Variants of a minibinder against LeuO

The target is the HTH-type transcriptional regulator LeuO from Enterobacteriaceae.

Target sequence: MAKLYELKKFDLNLLVVFECIYQHLSISQAARTLFITPSAVSQSLQRLRNQLNDPLFIRSGKGMSPTTLAVNLHRHLEKKPQPAGADD

Starting binder sequence: SLTKEETVQNLITAIIEQIAKLAKLVMEYPEVWKKPKAFREKKKIEKEMIEKIVDLIENSPLPIEEKKKVIKKIVDEAEEKYLKVIDKYKN

Predicted starting complex, target first:
């Protein structure tokens, strides 16, 4: 499947960029925080959009709003790591 | 009313959601991952994790919900390796 081949190329930094966009709701502020260009942030977001088949952030008035999938993904980024076998 | 494509997309979404907890560790310890040796160990852990997940999807007859449980275990193992690398290089 084409999507499975794309998963083989998955880069965890896409999620780091995603979370920074989520926190600031701004491509340019995320870029400043990550010390990369706004173009690089946009490219990372587009790659993640393709993997998830979801826009993740959409125009809402004067700014950006997360989609339902983006809210759910962010919740997984908030969870603290736990030792294996502590809870199932 | 789910198609095969929607089922595969659901699985890919679940995988990325599980992997998200590793991204949190990347963000919490930027000083560790700047070190070339730690970065190379990180990339090796990620590659091995993804290979196991892809192998599970391609070769396992398990139902999708059981595949999700195995994916969680694979990601939990990668997380444990991340924590060991962090401990090794954080000083």
């Amino acid at each position: 499947m084409a999507k499975l081949y794309e998963l083989k190329k998955f880069d965890l930094n896409l999620l780091v960029v995603f979370e920074c966009i989520y926190q600031h709701l701004s491509i340019s502020q995320a870029a400043r925080t990550l010390f990369i260009t706004p173009s690089a942030v946009s490219q990372s977001l587009q790659r993640l959009r393709n993997q998830l088949n979801d826009p993740l952030f959409i125009r809402s008035g004067k700014g950006m709003s997360p989609t339902t999938l983006a809210v759910n993904l962010h919740r997984h980024l908030e969870k603290k790591p736990q030792p294996a076998g502590a809870d199932d | 009313s789910l198609t095969k494509e929607e089922t595969v997309q659901n699985l890919i979404t679940a995988i990325i959601e599980q992997i998200a907890k590793l991204a949190k560790l990347v963000m919490e310890y930027p000083e560790v991952w700047k070190k070339p040796k730690a970065f190379r160990e990180k990339k090796k852990i990620e590659k091995e994790m993804i290979e196991k997940i892809v192998d599970l999807i391609e070769n396992s007859p398990l139902p999708i919900e059981e595949k999700k449980k195995v994916i969680k275990k694979i990601v939990d193992e990668a997380e444990e390796k991340y924590l060991k690398v962090i401990d090794k290089y954080k000083n």

Every complex described here is a computed model, and every binding outcome is a prediction drawn from such models, not a measurement.

The first mutant makes the edit T13S in the starting binder, which serves as the template, and is predicted to bind far worse. Thr13, on the binder's first helix, rests against target Leu52. With serine there, the binder has no reliable placement on the target. Serine keeps the hydroxyl but lacks threonine's methyl group, so the small branched shape probably matters here. The template stays as it is.

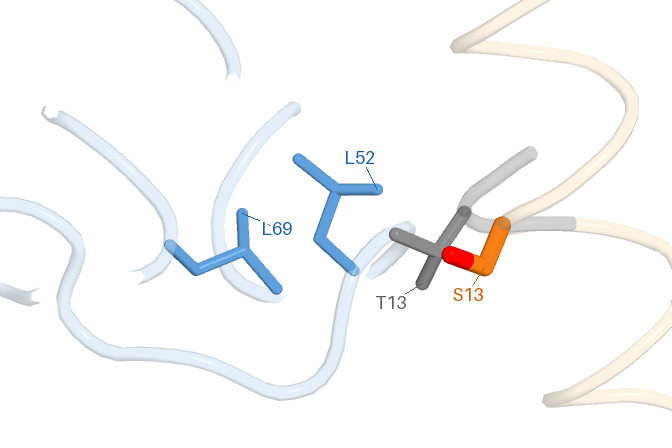
T13S beside target Leu52 and Leu69, with the old side chain in gray, the new one in orange and target residues in blue. In every panel, a dashed line is a polar contact in that particular model; only those that persist from model to model count as bonds in the text.

E80R leaves predicted binding about the same. This position on the binder's fourth helix makes no lasting contact with the target as either glutamate or arginine, which may be why a full charge reversal has so little effect. The edit is not kept.

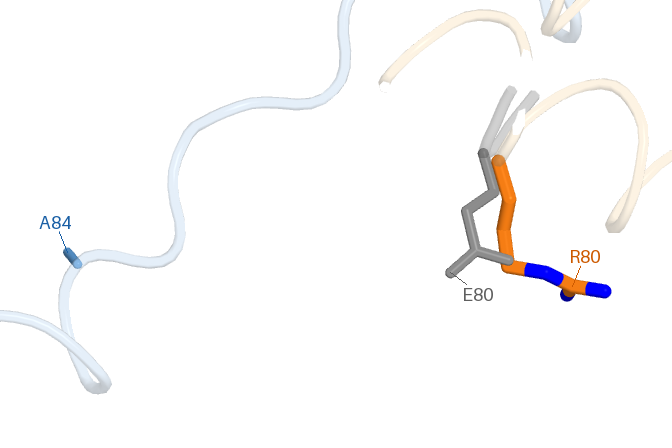
E80R, shown with target Ala84.

The E46R mutant is also predicted to bind about as well as the template. Glu46, on the binder's third helix, touches target Leu12 and lies near the like charge of target Asp11. Arginine removes that repulsion but only grazes target Phe10 and Leu12. Binder Lys43 also loses its salt bridge to Asp11, and binder Ile16 and Val26 lose some packing. Gains and losses may cancel, and Glu46 stays.

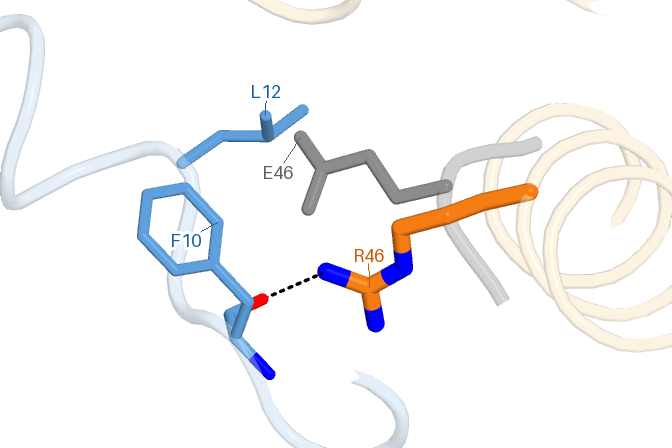
E46R with target Phe10 and Leu12.

M27F is predicted to impair binding. Met27, on the binder's first helix, lies against target Val16 and Glu19. Phenylalanine keeps only the Val16 contact, and neighboring binder Val26 comes away from that same residue. A rigid ring may adapt to this surface less well than a flexible chain. The template retains methionine.

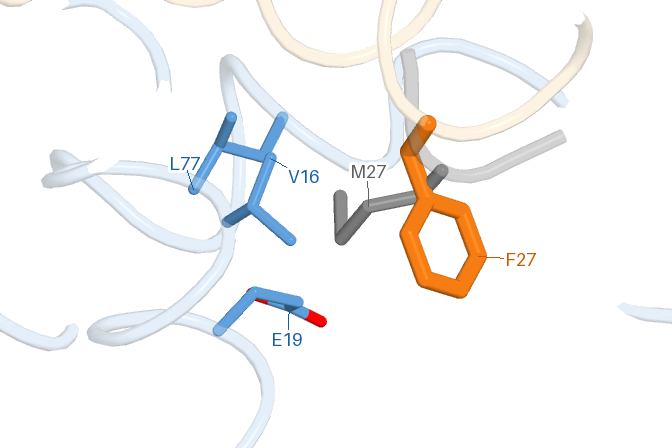
M27F with target Val16, Glu19 and Leu77.

E17F is predicted to improve binding greatly. Glu17, on the binder's first helix, touches only target His76, whereas phenylalanine reaches Leu69, Asn72, Leu73 and His76 along a target helix. The likely reason for the gain is that the ring covers a largely nonpolar patch, where a carboxylate would be costly to take out of water. This mutant becomes the template.

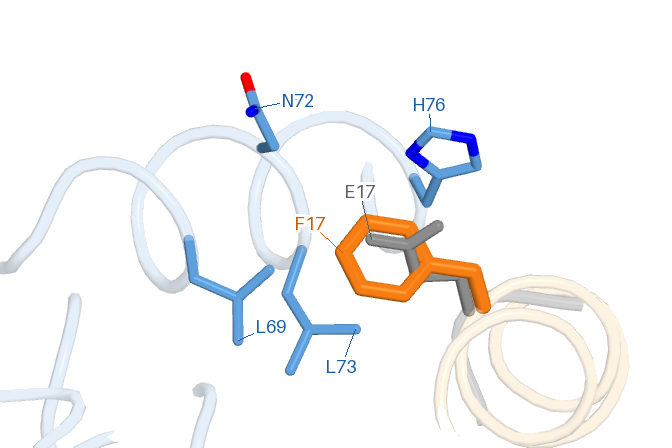
E17F with target Leu69, Asn72, Leu73 and His76.

With T13L, the binder is predicted to bind worse. Leucine meets target Leu52 just as threonine does, so the contacts alone do not explain the decline. Since both the smaller serine and the larger, greasier leucine fall short, the site appears to favor threonine's particular size and shape. Thr13 remains.

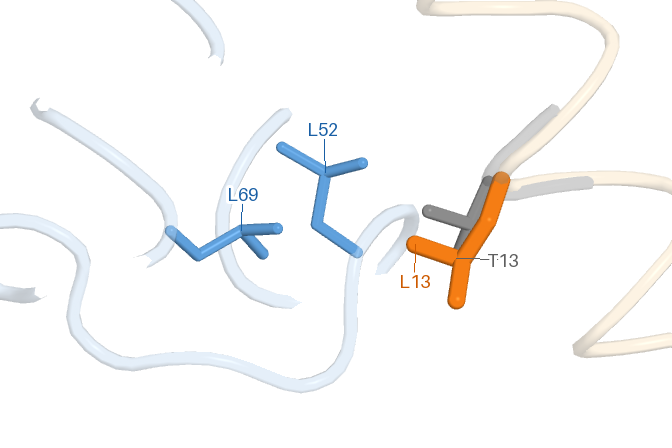
T13L with target Leu52 and Leu69.

I16K is predicted to impair binding severely. Ile16, on the binder's first helix, sits against target Phe10 and Leu52, and the lysine mutant yields no dependable model of the complex. Burying a charged amine among these hydrophobic side chains is probably too costly for the interface to absorb. The edit is dropped.

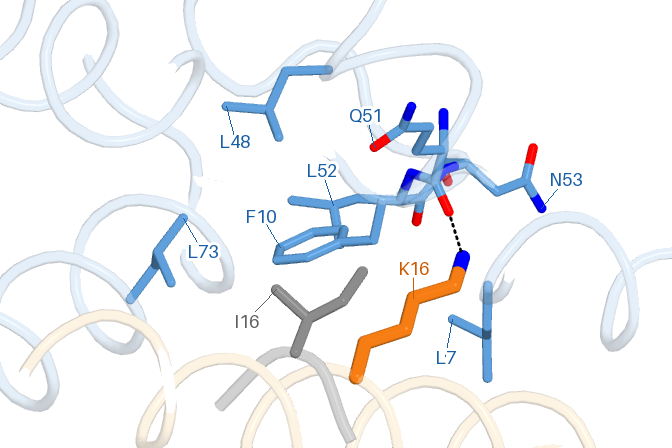
I16K with target Leu7, Phe10, Leu48, Gln51, Leu52, Asn53 and Leu73.

The A20Y mutant is predicted to bind far worse. Ala20, on the binder's first helix, lies against target His76 and Leu77. Tyrosine reaches target Leu15, Phe18, Glu19, Leu73, His74 and Leu77 and forms a hydrogen bond to Glu19. Meanwhile, on the binder's third helix, Ile50 picks up target Phe10, but Val54 and Glu58 both lose target Leu4. The bulky ring may disturb how the whole binder sits, so that richer local contact makes a poorer complex. Ala20 stays.

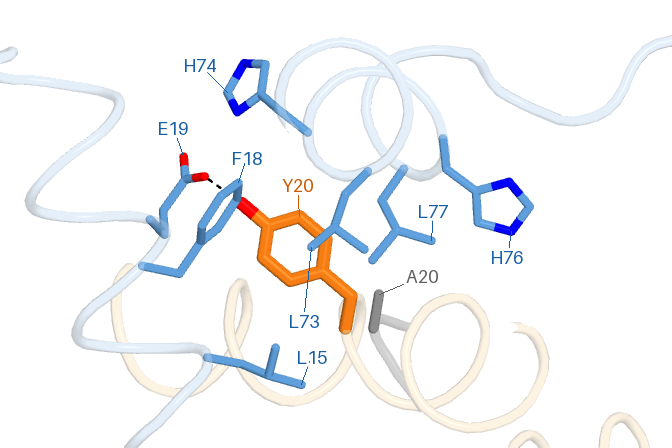
A20Y with target Leu15, Phe18, Glu19, Leu73, His74, His76 and Leu77.

V54F makes little difference to predicted binding. At this position on the binder's third helix, valine and phenylalanine both lean on target Leu4 and Lys8. Elsewhere, binder Gln9 gains target Asn53, and target Leu4 trades a contact with binder Glu58 for one with binder Ile12. The site seems to accept a larger nonpolar group without rewarding it, and the template keeps valine.

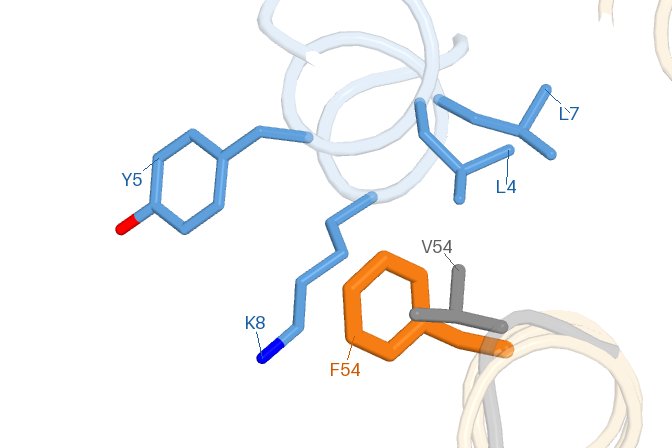
V54F with target Leu4, Tyr5, Leu7 and Lys8.

I50N is predicted to improve binding. Ile50, on the binder's third helix, simply rests on target Lys8. Asparagine preserves that contact and adds hydrogen bonds to the backbone of target Lys8 and Phe10, where a helix gives way to a loop. Backbone groups at a helix end often lack partners, which plausibly makes a short amide a better match than a hydrocarbon. Although binder Ala20 loses touch with target His76, this mutant is the new template.

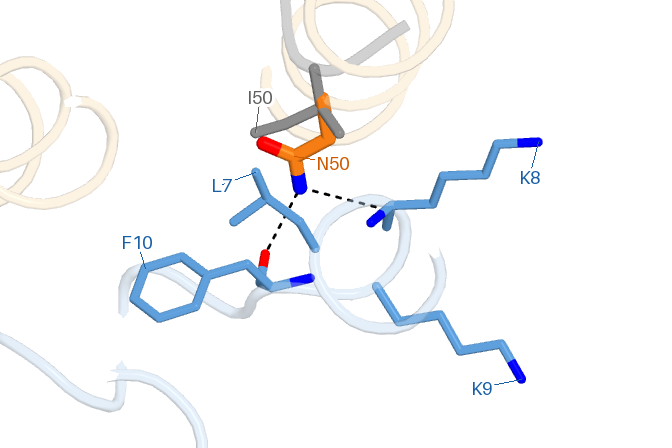
I50N with target Leu7, Lys8, Lys9 and Phe10.

The I19F mutant is predicted to bind better. In the template, Ile19 on the first helix touches target Leu12, while phenylalanine spans both Leu12 and Phe10. Binder Ile16 also gains target Gln51, and binder Ala20 regains target His76. The broad ring probably fills this hydrophobic area more completely. Phe19 joins Phe17 and Asn50 in the template.

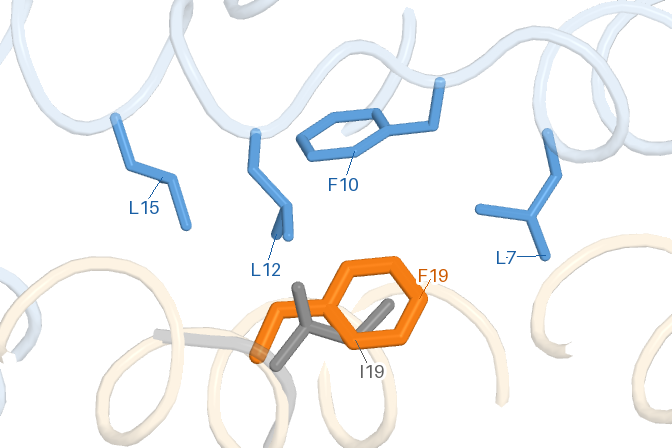
I19F with target Leu7, Phe10, Leu12 and Leu15.

With M27R, predicted binding is essentially unchanged. Binder Met27 now contacts target Val16, Glu19 and Leu77. Arginine exchanges that packing for a hydrogen bond to the Leu77 backbone, and binder Ile16 picks up target Leu15. The trade looks even, consistent with a position that tolerates long, flexible chains more readily than a ring. Met27 is retained.

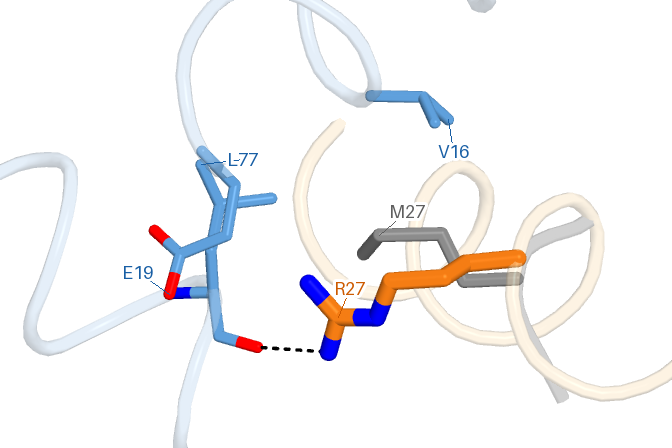
M27R with target Val16, Glu19 and Leu77.

V54E is predicted to impair binding. Binder Val54 nestles against target Leu4, Leu7 and Lys8. Glutamate forms a salt bridge with Lys8 but gives up both leucines, and the bridge between binder Lys43 and target Asp11 disappears too. Given that phenylalanine is tolerated here, nonpolar cover on this target helix seems to be worth more than a charge pair. The edit is set aside.

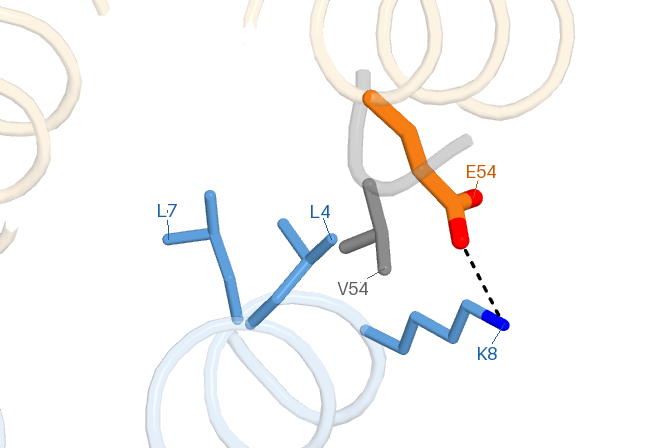
V54E with target Leu4, Leu7 and Lys8.

The F19L mutant is predicted to bind worse. Leucine touches the same target residues as the ring, Phe10 and Leu12, and the only contact lost is between binder Gln9 and target Asn53. The contacts therefore explain little, but with isoleucine and leucine both trailing phenylalanine, the larger, flat surface is probably what counts. Phe19 stays.

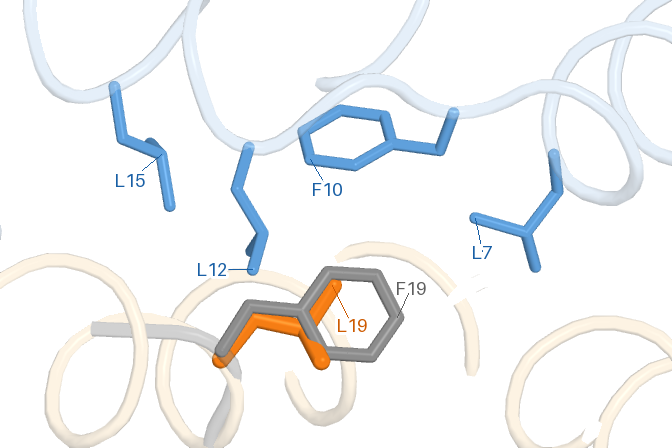
F19L with target Leu7, Phe10, Leu12 and Leu15.

K43Y is predicted neither to improve nor to impair binding. Lys43, on the binder's third helix, forms a salt bridge with target Asp11, and tyrosine finds no stable partner in its place. That bridge apparently contributes little, as is common for charge pairs open to water. The template is unchanged.

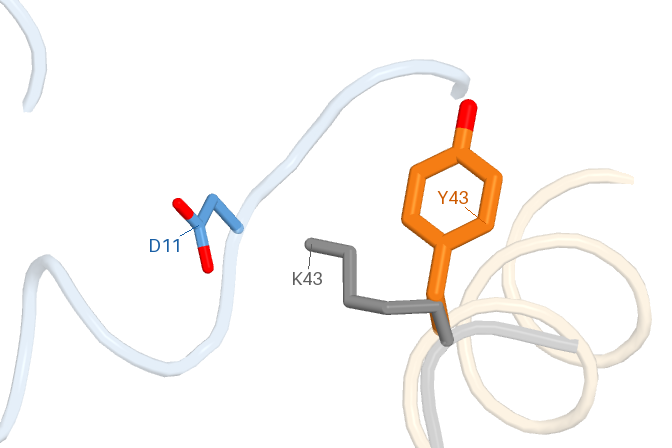
K43Y with target Asp11.

The next mutant combines I15S, K24R and E46P and is predicted to bind better. On the binder's first helix, Ser15 only brushes target Leu7, where Ile15 made firm contact, but binder Ile12 and Ile16 now reach that leucine. Binder Lys24 touched only target Leu77, whereas arginine extends along Leu77, Glu78 and Lys79 and forms a hydrogen bond to the Lys79 backbone. On the third helix, Pro46 keeps the contact with target Leu12 and removes the negative charge near target Asp11, while binder Lys43 loses its salt bridge. The arginine's reach and the relief of repulsion may both help, but no single edit can be credited. All three enter the template.

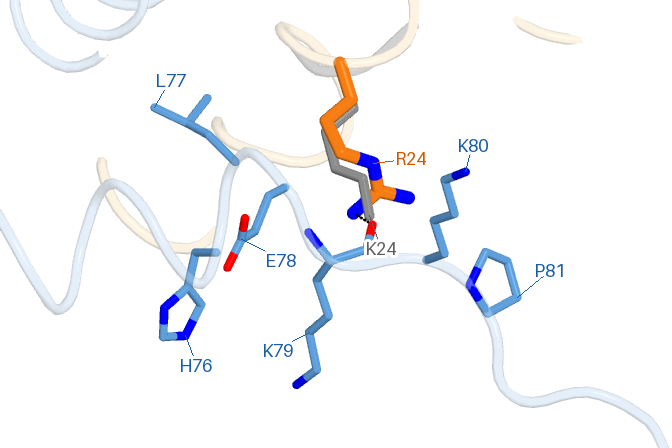
K24R with target His76, Leu77, Glu78, Lys79, Lys80 and Pro81.

Together, A20L, N50D and E58Q are predicted to impair binding. Binder Leu20 adds target Leu15 and Leu73 to the contacts alanine makes. Binder Asp50 keeps the hydrogen bond to the backbone of target Phe10 but loses those that asparagine makes to Leu7 and Lys8, as expected for a carboxylate that cannot donate to carbonyls. On the third helix, Gln58 scarcely reaches target Leu4 and lacks glutamate's hydrogen bond to target Tyr5. Binder Arg24 also loses its backbone bond. Crowding at position 20 and the missing hydrogen bonds are both plausible causes, and they cannot be separated. None of the edits is kept.

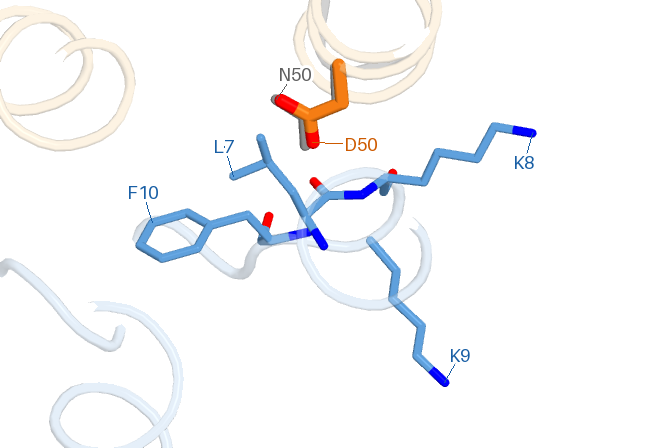
N50D with target Leu7, Lys8, Lys9 and Phe10.

The V26W mutant is predicted to bind much like the template. Val26, on the binder's first helix, only skims target Leu12, Asn13 and Val16, while tryptophan settles onto Leu12 and Asn13. Binder Arg24 gains a hydrogen bond to the backbone of target His76, but it and binder Ile12 and Ile16 each shed some packing. These shifts may offset one another, and Val26 remains.

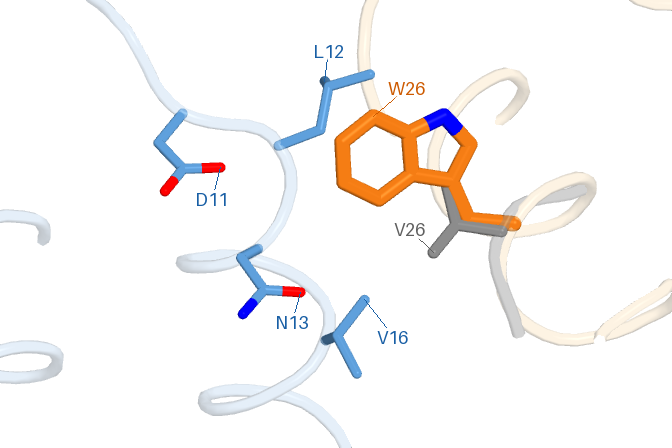
V26W with target Asp11, Leu12, Asn13 and Val16.

A mutant carrying F17I, R24A and N50I is predicted to bind far worse. Binder Ile17 retains only target His76 from the patch the ring covered. Binder Ala24 hardly reaches target Leu77 and loses Glu78 and Lys79. Binder Ile50 touches target Leu7, but its side chain cannot form hydrogen bonds. The binder shifts on the target, and its Phe19 comes off target Leu7 and Leu12. Weakening several anchors at once probably explains the large drop, though each edit's share is unknown. The template stands.

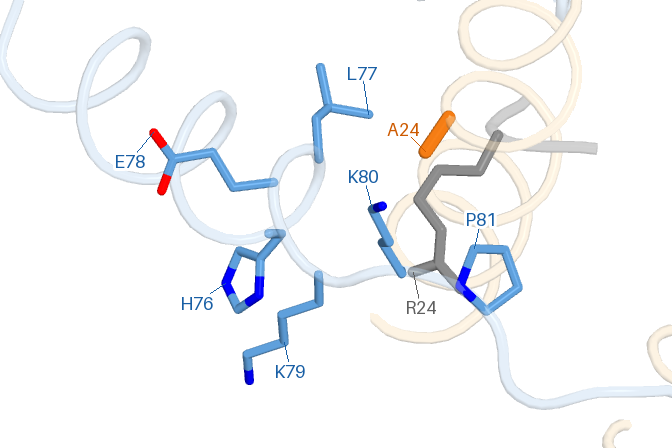
R24A with target His76, Leu77, Glu78, Lys79, Lys80 and Pro81.

The best design overall is this template, which carries I15S, E17F, I19F, K24R, E46P and I50N. It is predicted to bind far better than the starting binder, and its interface is modeled with confidence.

Final binder sequence: SLTKEETVQNLITASIFQFAKLARLVMEYPEVWKKPKAFREKKKIPKEMNEKIVDLIENSPLPIEEKKKVIKKIVDEAEEKYLKVIDKYKN

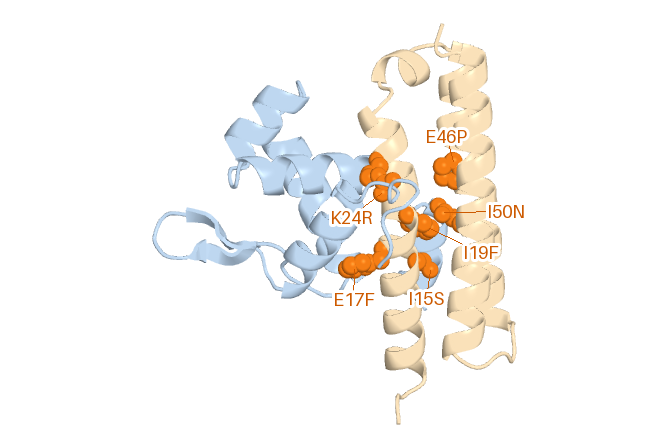
The final complex, with the target in pale blue, the binder in pale orange and side chains that differ from the start as orange spheres.

Against LeuO, the predictions favor a binder whose first helix presents a closely fitted, mostly nonpolar face. Phenylalanine at position 17, covering target Leu69, Asn72, Leu73 and His76, brings the largest predicted gain from a single edit. Another phenylalanine at 19 suits target Leu7, Phe10 and Leu12. Around these rings, the models favor a hydrophobic isoleucine at 16, threonine at 13 against target Leu52, and a small alanine at 20 against target His76 and Leu77.

On the binder's third helix, the predictions favor a nonpolar side chain at 54 over target Leu4 and Leu7, and asparagine at 50 to form hydrogen bonds with the backbone of target Leu7, Lys8 and Phe10. Binder Arg24 on the first helix similarly engages the backbone of target Lys79, although its predicted benefit is seen only together with Ser15 and Pro46. The single edits tried at binder positions 26, 43, 46 and 80 change little. The predictions argue against lysine at 16, glutamate at 54, aromatic bulk at 20 or 27, and serine or leucine at 13. An added contact or salt bridge appears to be worth little if it unsettles the packing around it.